User: The target is a tetratricopeptide repeat protein from Micromonospora.

Target sequence: MYTDEDKHGPSGQPVLAALHDLATAHRQAGHHQRAYHAYRHLADQLTVTAGPGAHPTLATQATLALVLRDLGHCGAARHLLADTITTHRRAHPHHPATARMLQHLNELRRHCADRGHNHPDIEFDAAENQRQHSQAGN

Starting binder: MIEELDKYIDKLSKSEAATLFELLEYIKKKKANKEDIKIIKKFLKKAKGKDPASKEDRKKVRDLLKEVLKEN

Modelled complex:
Amino acid sequence: MYTDEDKHGPSGQPVLAALHDLATAHRQAGHHQRAYHAYRHLADQLTVTAGPGAHPTLATQATLALVLRDLGHCGAARHLLADTITTHRRAHPHHPATARMLQHLNELRRHCADRGHNHPDIEFDAAENQRQHSQAGN
Amino acid sequence: MIEELDKYIDKLSKSEAATLFELLEYIKKKKANKEDIKIIKKFLKKAKGKDPASKEDRKKVRDLLKEVLKEN
């Protein structure tokens, strides 16, 4: 992962730590849709409590991108991870997690290429989020 | 299963009870599975127990936990 779990702890913290454990447990069990929902909820809570540019927020978003890969959403996964890295490098220029995120982006690109999912989908990720919100609301 | 967890519920602090309540409400919205129940048990067993919550707050947590566990 991209974070020290104790550092996720300080800012509001027992519920956020429990949500992280929940998301991780679902991911390890292969329940990718439940893992997605839990990591998404955690990222939303961290955005509010720590800020959209805070390291724990961005680390959670990077993990969420890997869950999108697990769900087969390669384009969305690449887009989210690339955006997360851009923000993390700018906001945290000396943090070693940027290098690990880049390593995972390279692995993700190879994973997608091996399966024929090479389409650049930067605009699709934004449209995908809109469709999902509209359809879930119905 | 709730009987096994009562001793842990009885020692929850005010903040731990509030946290568990929020976690249980999240879990209830999505129908609990085995992983959810493992995390609930983990939280209860790790609770530090300083400044025990009121009887009212502990009852609220216990009642919500019963609802979550019934769906399994």

Advisor: All structures and outcomes here are computed, and none has been checked by experiment.

User: The first mutant combines E22D, Y26F, I27L and K31R. Binder Y26 packs against target L19, L22 and H41 and hydrogen-bonds to the backbone of H37 and A38. Binder E22 and I27 graze target V15 and L22, respectively, and K31's backbone bonds to target R34. Does binding improve?

Advisor: No, predicted binding is far worse, with no reliable pose. Phenylalanine lacks tyrosine's hydrogen-bonding hydroxyl, which may matter, but any of the four mutations could be responsible.

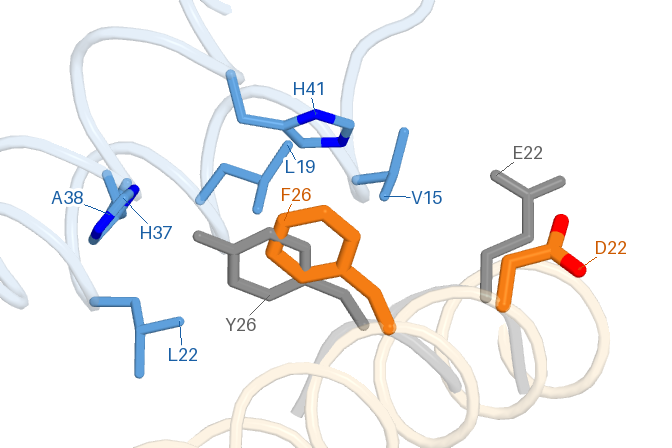
Y26F and E22D overlaid on the earlier pose near target V15, L19, L22 and H41, with old side chains gray, new ones orange and target residues blue. Each close-up shows one of several predicted models, with close polar atoms joined by dashes; the text goes by what most predictions agree on, which may be fewer bonds.

User: Is K31R with A32S, N33H and F43Y a gain or a loss? The binder's loop meets target R34 through K31, A32 and N33, and N33 also hydrogen-bonds to target H31. Binder F43 has no steady contact.

Advisor: Seemingly a large loss, with no dependable placement predicted. Three simultaneous changes may distort the loop, though none is tested alone.

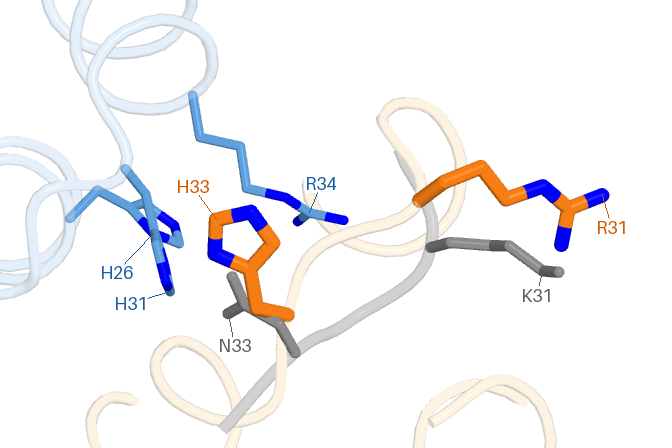
N33H and K31R overlaid on the earlier pose beside target H26, H31 and R34.

User: Binder D36, in helix 3, packs against target L22, hydrogen-bonds to H26 and forms a salt bridge with R34. How does D36T alter recognition?

Advisor: Predicted recognition worsens sharply, and the pose becomes uncertain. Neutral threonine cannot form the salt bridge, so the carboxylate probably anchors the binder between target H26 and R34.

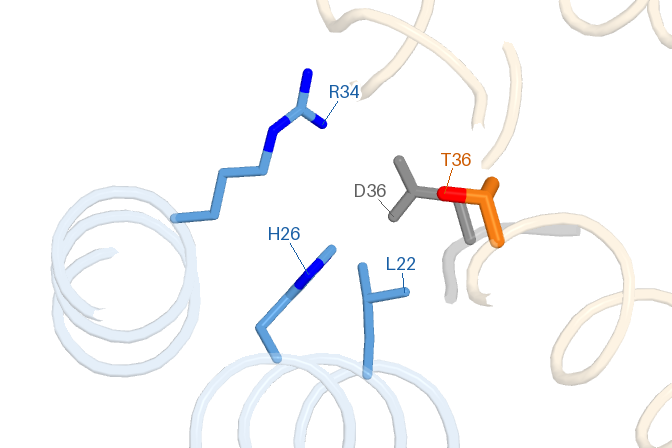
D36T overlaid on the earlier pose near target L22, H26 and R34.

User: Do Y26W and K30I improve binding? In helix 2, binder Y26 lies between target L22 and H41, while K30 rests on target H37 and bonds to R34 through its backbone.

Advisor: No, predicted binding falls steeply, with no convincing pose. Tryptophan may be too bulky for the tyrosine's site, although K30I could contribute.

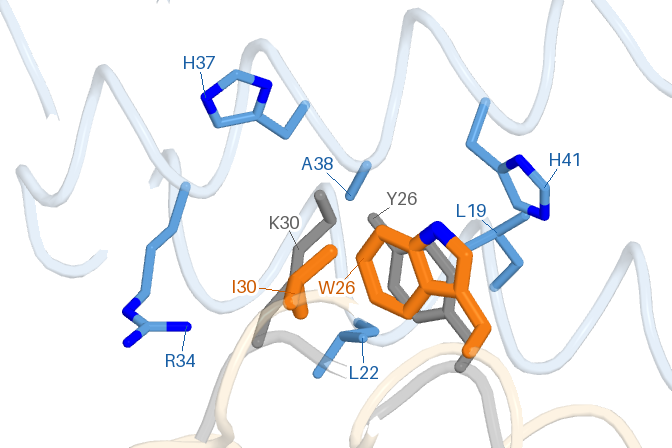
Y26W and K30I with target L19, L22, R34, H37, A38 and H41.

User: Is K30Q alone, replacing that lysine beside target R34 and H37, a gain or a loss?

Advisor: A predicted gain, and it becomes the baseline. Binder Q30 only brushes target R34, while I27 now packs against target L22. Removing a positive charge near the arginine may ease repulsion.

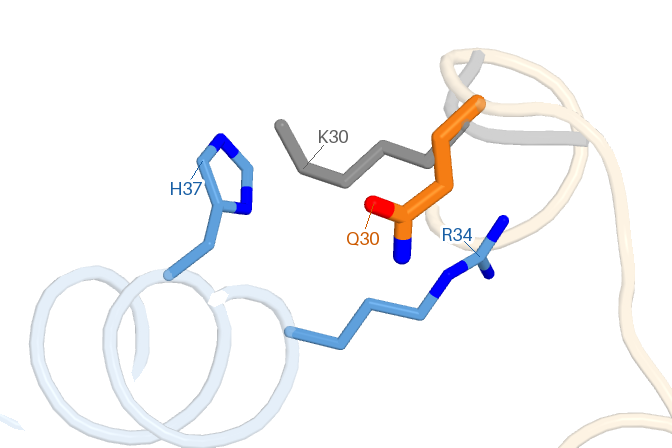
K30Q beside target R34 and H37.

User: How do Y26L and I27L alter recognition? Both binder residues touch target L22, and Y26 also reaches L19, A38 and H41.

Advisor: Recognition is predicted to be much poorer, with no settled pose. Leucine keeps position 26 hydrophobic but offers neither ring nor hydroxyl, a plausible cause that cannot be separated from I27L.

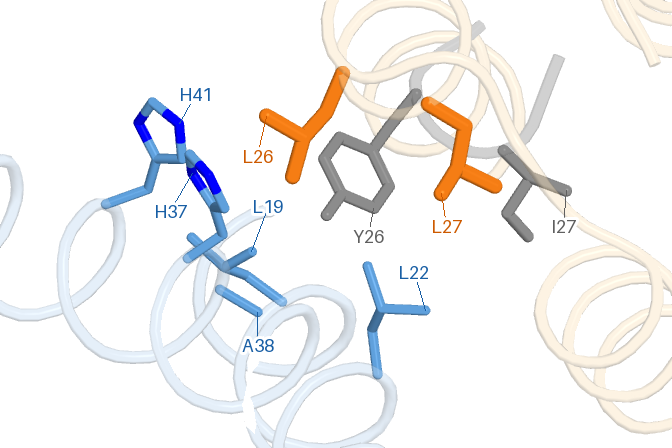
Y26L and I27L near target L19, L22, H37, A38 and H41.

User: Binder K31 hydrogen-bonds to target R34 through its backbone. Does K31G improve binding?

Advisor: No, it is roughly neutral in the prediction, so K31 stays. Glycine keeps the bond, suggesting that the lysine side chain is dispensable. Binder Q30 gains a backbone bond to target R34, while I27 loses its packing on target L22.

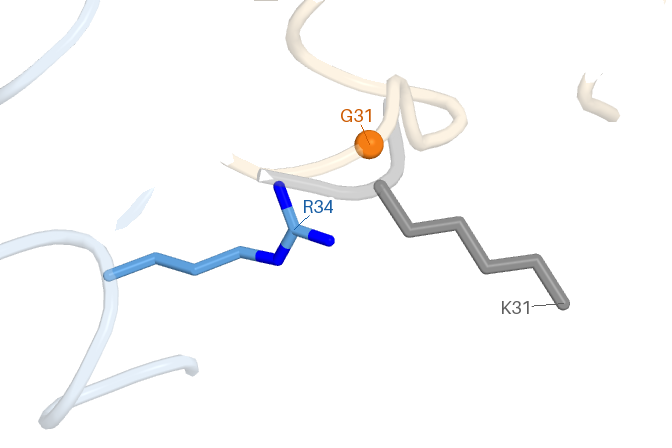
K31G beside target R34.

User: Binder E35, early in helix 3, packs against target A25, H26 and A29. Is E35R a gain or a loss?

Advisor: A large predicted loss, leaving no trustworthy pose. Arginine may be too long for this spot, and it brings positive charge toward a surface already bearing target R34.

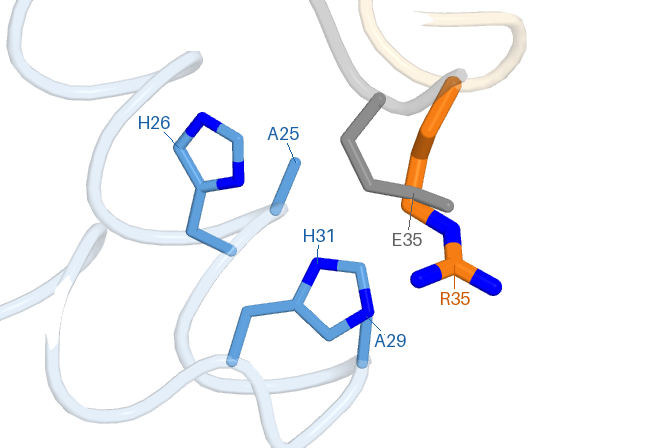
E35R with target A25, H26, A29 and H31.

User: How does N33Q alter recognition? In the baseline, this binder loop residue leans on target R34.

Advisor: Predicted recognition is about the same, and N33 stays. The longer glutamine touches target H26 as well as R34, without evident benefit.

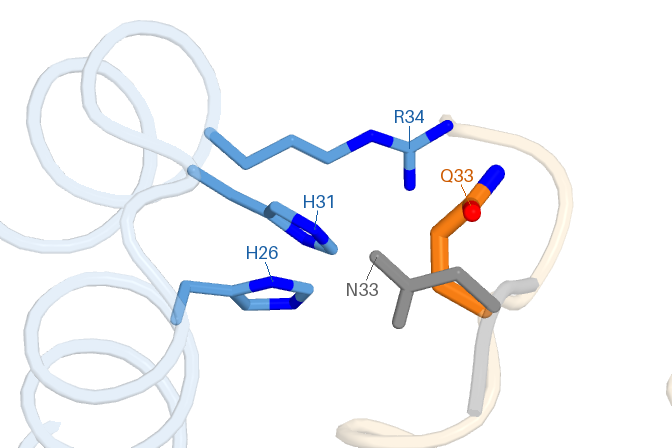
N33Q near target H26, H31 and R34.

User: Do Y26M and Q30D improve binding? Binder Y26 bonds to the backbone of target A38 and packs around it, while Q30 skims target R34.

Advisor: No, modelled binding is far worse, and no clear pose emerges. Aspartate might complement the arginine, but any benefit could be hidden by exchanging tyrosine's ring and hydroxyl for flexible methionine.

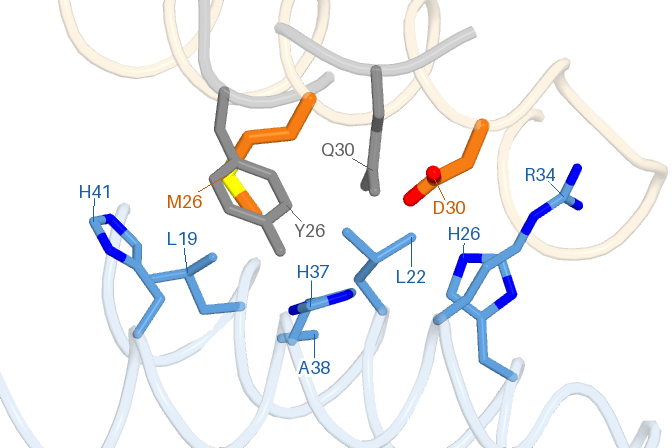
Y26M and Q30D among target L19, L22, H26, R34, H37, A38 and H41.

User: Binder L23, in helix 2, packs against target A18. Is L23V a gain or a loss?

Advisor: Seemingly a large loss, as the predicted pose becomes unreliable. Shorter valine probably cannot reach the small alanine, and it is also less suited to a helix.

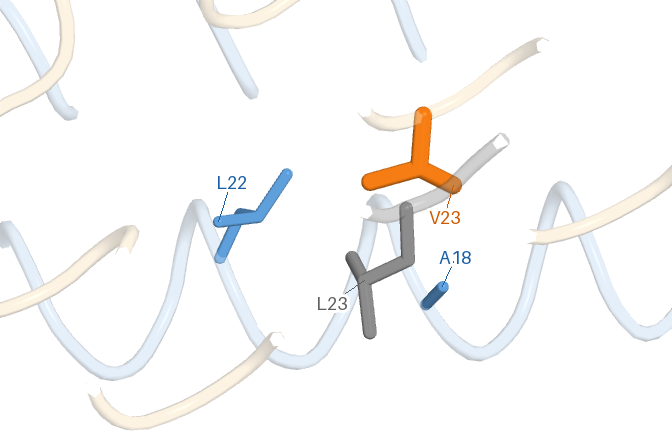
L23V near target A18 and L22.

User: How does E35A alter recognition, given binder E35's packing against target A25, H26 and A29?

Advisor: Predicted recognition deteriorates greatly. Binder A35 makes only glancing contact with target H26, so alanine appears too small to cover this patch.

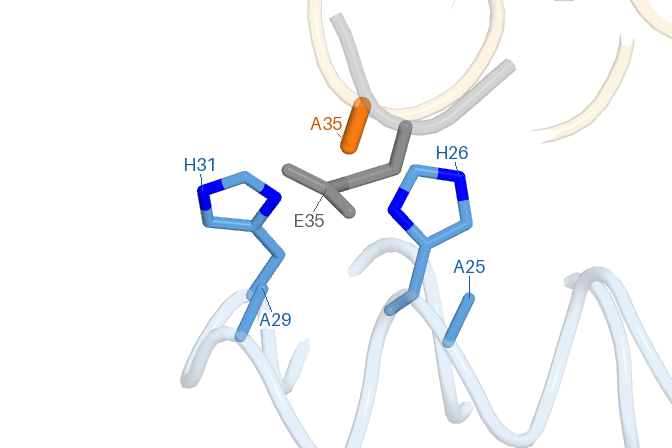
E35A with target A25, H26, A29 and H31.

User: Do I39F and F43Y improve binding? In helix 3, binder I39 packs against target D21, L22 and A25, while F43 has no lasting contact.

Advisor: Yes, predicted binding improves, and this mutant becomes the baseline. Binder F39 packs against target D21 and L22, Y43 grazes target A18, and E35 reaches target H31. Some packing on target P14 and L22 is lost elsewhere. The broader ring at 39 may fit the target helix better, but neither mutation is isolated.

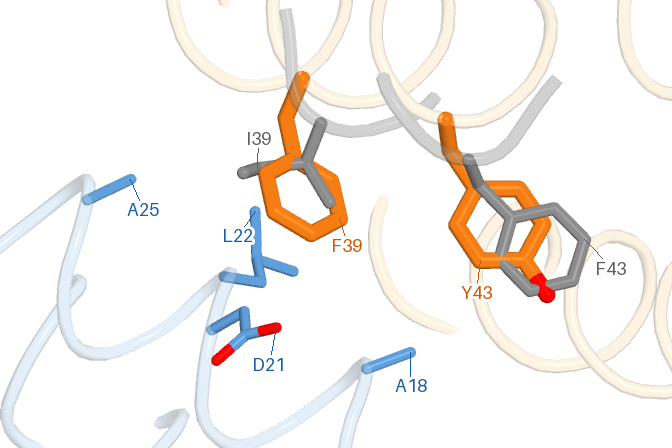
I39F and F43Y facing target A18, D21, L22 and A25.

User: Is E22D with Y26K, Q30V and D36S a gain or a loss? Binder E22 touches target V15, Y26 bonds to target H37 and A38, Q30 meets target R34 and H37, and D36 holds target H26 and R34.

Advisor: A large predicted loss, with no credible pose. The mutant removes both the tyrosine and the salt-bridging aspartate, and either might suffice to explain it.

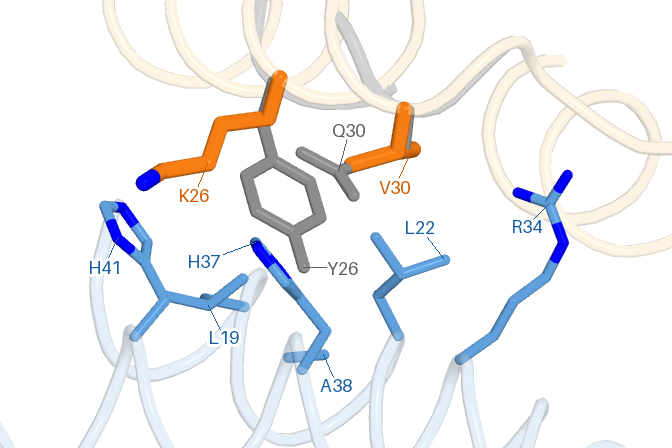
Y26K and Q30V overlaid on the earlier pose near target L19, L22, R34, H37, A38 and H41.

User: How do Y26Q and K31N alter recognition? Binder Y26 contacts target L19, L22, H37, A38 and H41, and K31's backbone bonds to target R34.

Advisor: Predicted recognition worsens greatly. Binder N31 preserves the backbone bond, but Q26 keeps only packing on target L22 and H41. Binder L23 and I27 gain contacts, while E35 slips off target H26 and A29. Since position 31 tolerates glycine, losing the tyrosine is the likelier cause.

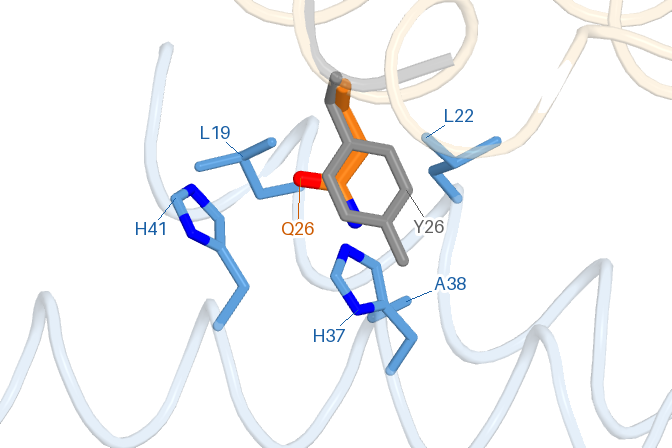
Y26Q near target L19, L22, H37, A38 and H41, with the old binder overlaid on the new pose.

User: Do E22Q, K34E, E35V and K46R improve binding? Binder E22 packs against target V15, and E35 against target H26, A29 and H31. Binder K34 and K46 make no steady contact.

Advisor: Yes, binding is predicted to improve, and all four enter the baseline. Binder V35 packs against target A25, H26 and H31, E34 brushes target H31, and N33 hydrogen-bonds to that histidine. Binder Q22 still touches target V15, while R46 has no stable partner. Valine may supply the bulk that alanine lacks, though the gain belongs to the whole set.

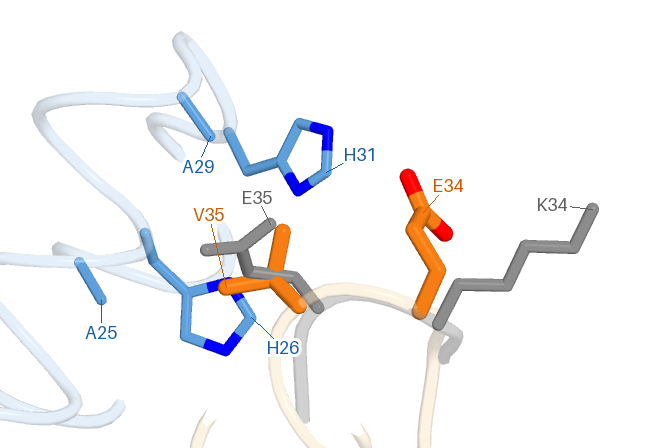
E35V and K34E near target A25, H26, A29 and H31.

User: Are S15W and T19W a gain or a loss? In helix 2, binder S15 grazes target P14, and T19 packs against target V15.

Advisor: A predicted loss, so the baseline stands. Binder W15 reaches target D6 and K7, and W19 contacts target Y2, P14 and V15. Binder F39 gains contact with target A18, but L23 loses it. The large rings may displace useful packing despite touching more of the target.

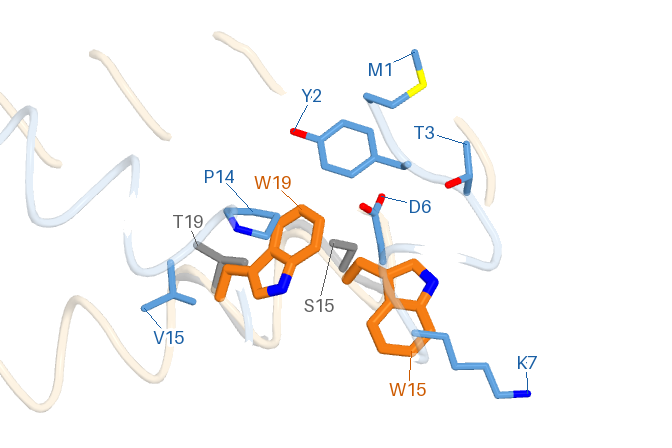
T19W and S15W near target Y2, D6, K7, P14 and V15, with the old binder overlaid on the new pose.

User: Binder V35 packs against target A25, H26 and H31. How does V35T alter recognition?

Advisor: Predicted recognition is essentially unchanged, and V35 stays. Similarly shaped threonine keeps the packing on target A25 and H26 and hydrogen-bonds to H31. Shape seems to matter more here than that extra bond.

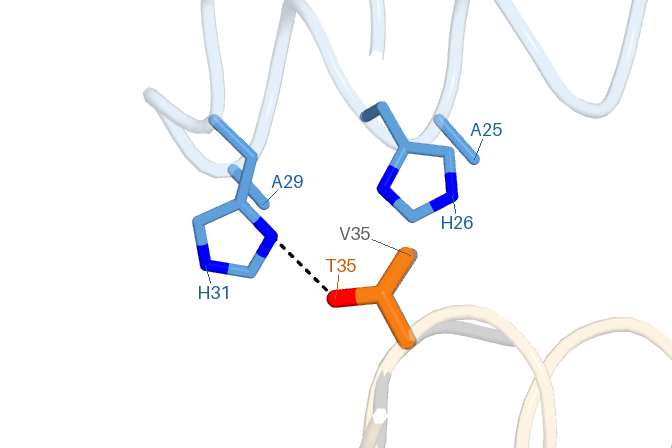
V35T with target A25, H26, A29 and H31.

User: Which design is best overall?

Advisor: The baseline carrying E22Q, K30Q, K34E, E35V, I39F, F43Y and K46R. Its modelled interface is confident, and its predicted binding is far better than the starting binder's.

Final sequence: MIEELDKYIDKLSKSEAATLFQLLEYIKKQKANEVDIKFIKKYLKRAKGKDPASKEDRKKVRDLLKEVLKEN

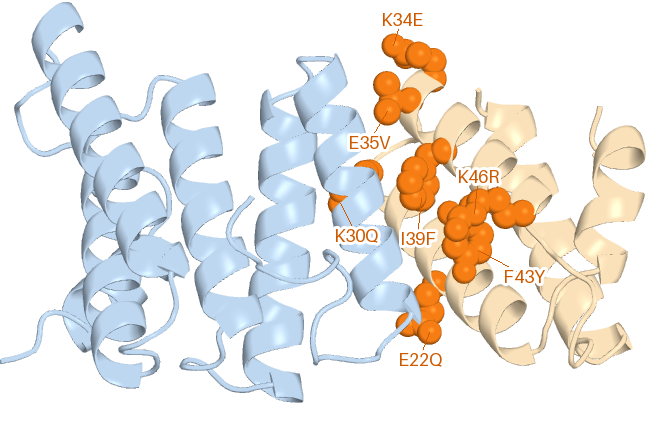
The final complex, with the target pale blue, the binder pale orange and side chains that differ from the start as orange spheres.

User: What does this target want from a binder?

Advisor: The predictions favor aspartate at binder position 36, pairing with target H26 and R34, and leucine at 23, reaching target A18. They also favor tyrosine at 26, packing among target L19, L22 and H41 and bonding to A38's backbone. Every mutant replacing it fares far worse, although each carries other mutations too.

At binder position 35, compact, branched valine or threonine suits target A25, H26 and H31. Neutral glutamine is preferred to lysine at 30, and phenylalanine at 39, against target D21 and L22, is favored together with Y43. The binder's loop tolerates glycine at 31 or glutamine at 33, each keeping contact with target R34.

The predictions argue against removing the charge at binder position 36, shortening L23, replacing Y26, placing alanine or arginine at 35, or putting tryptophans at both 15 and 19.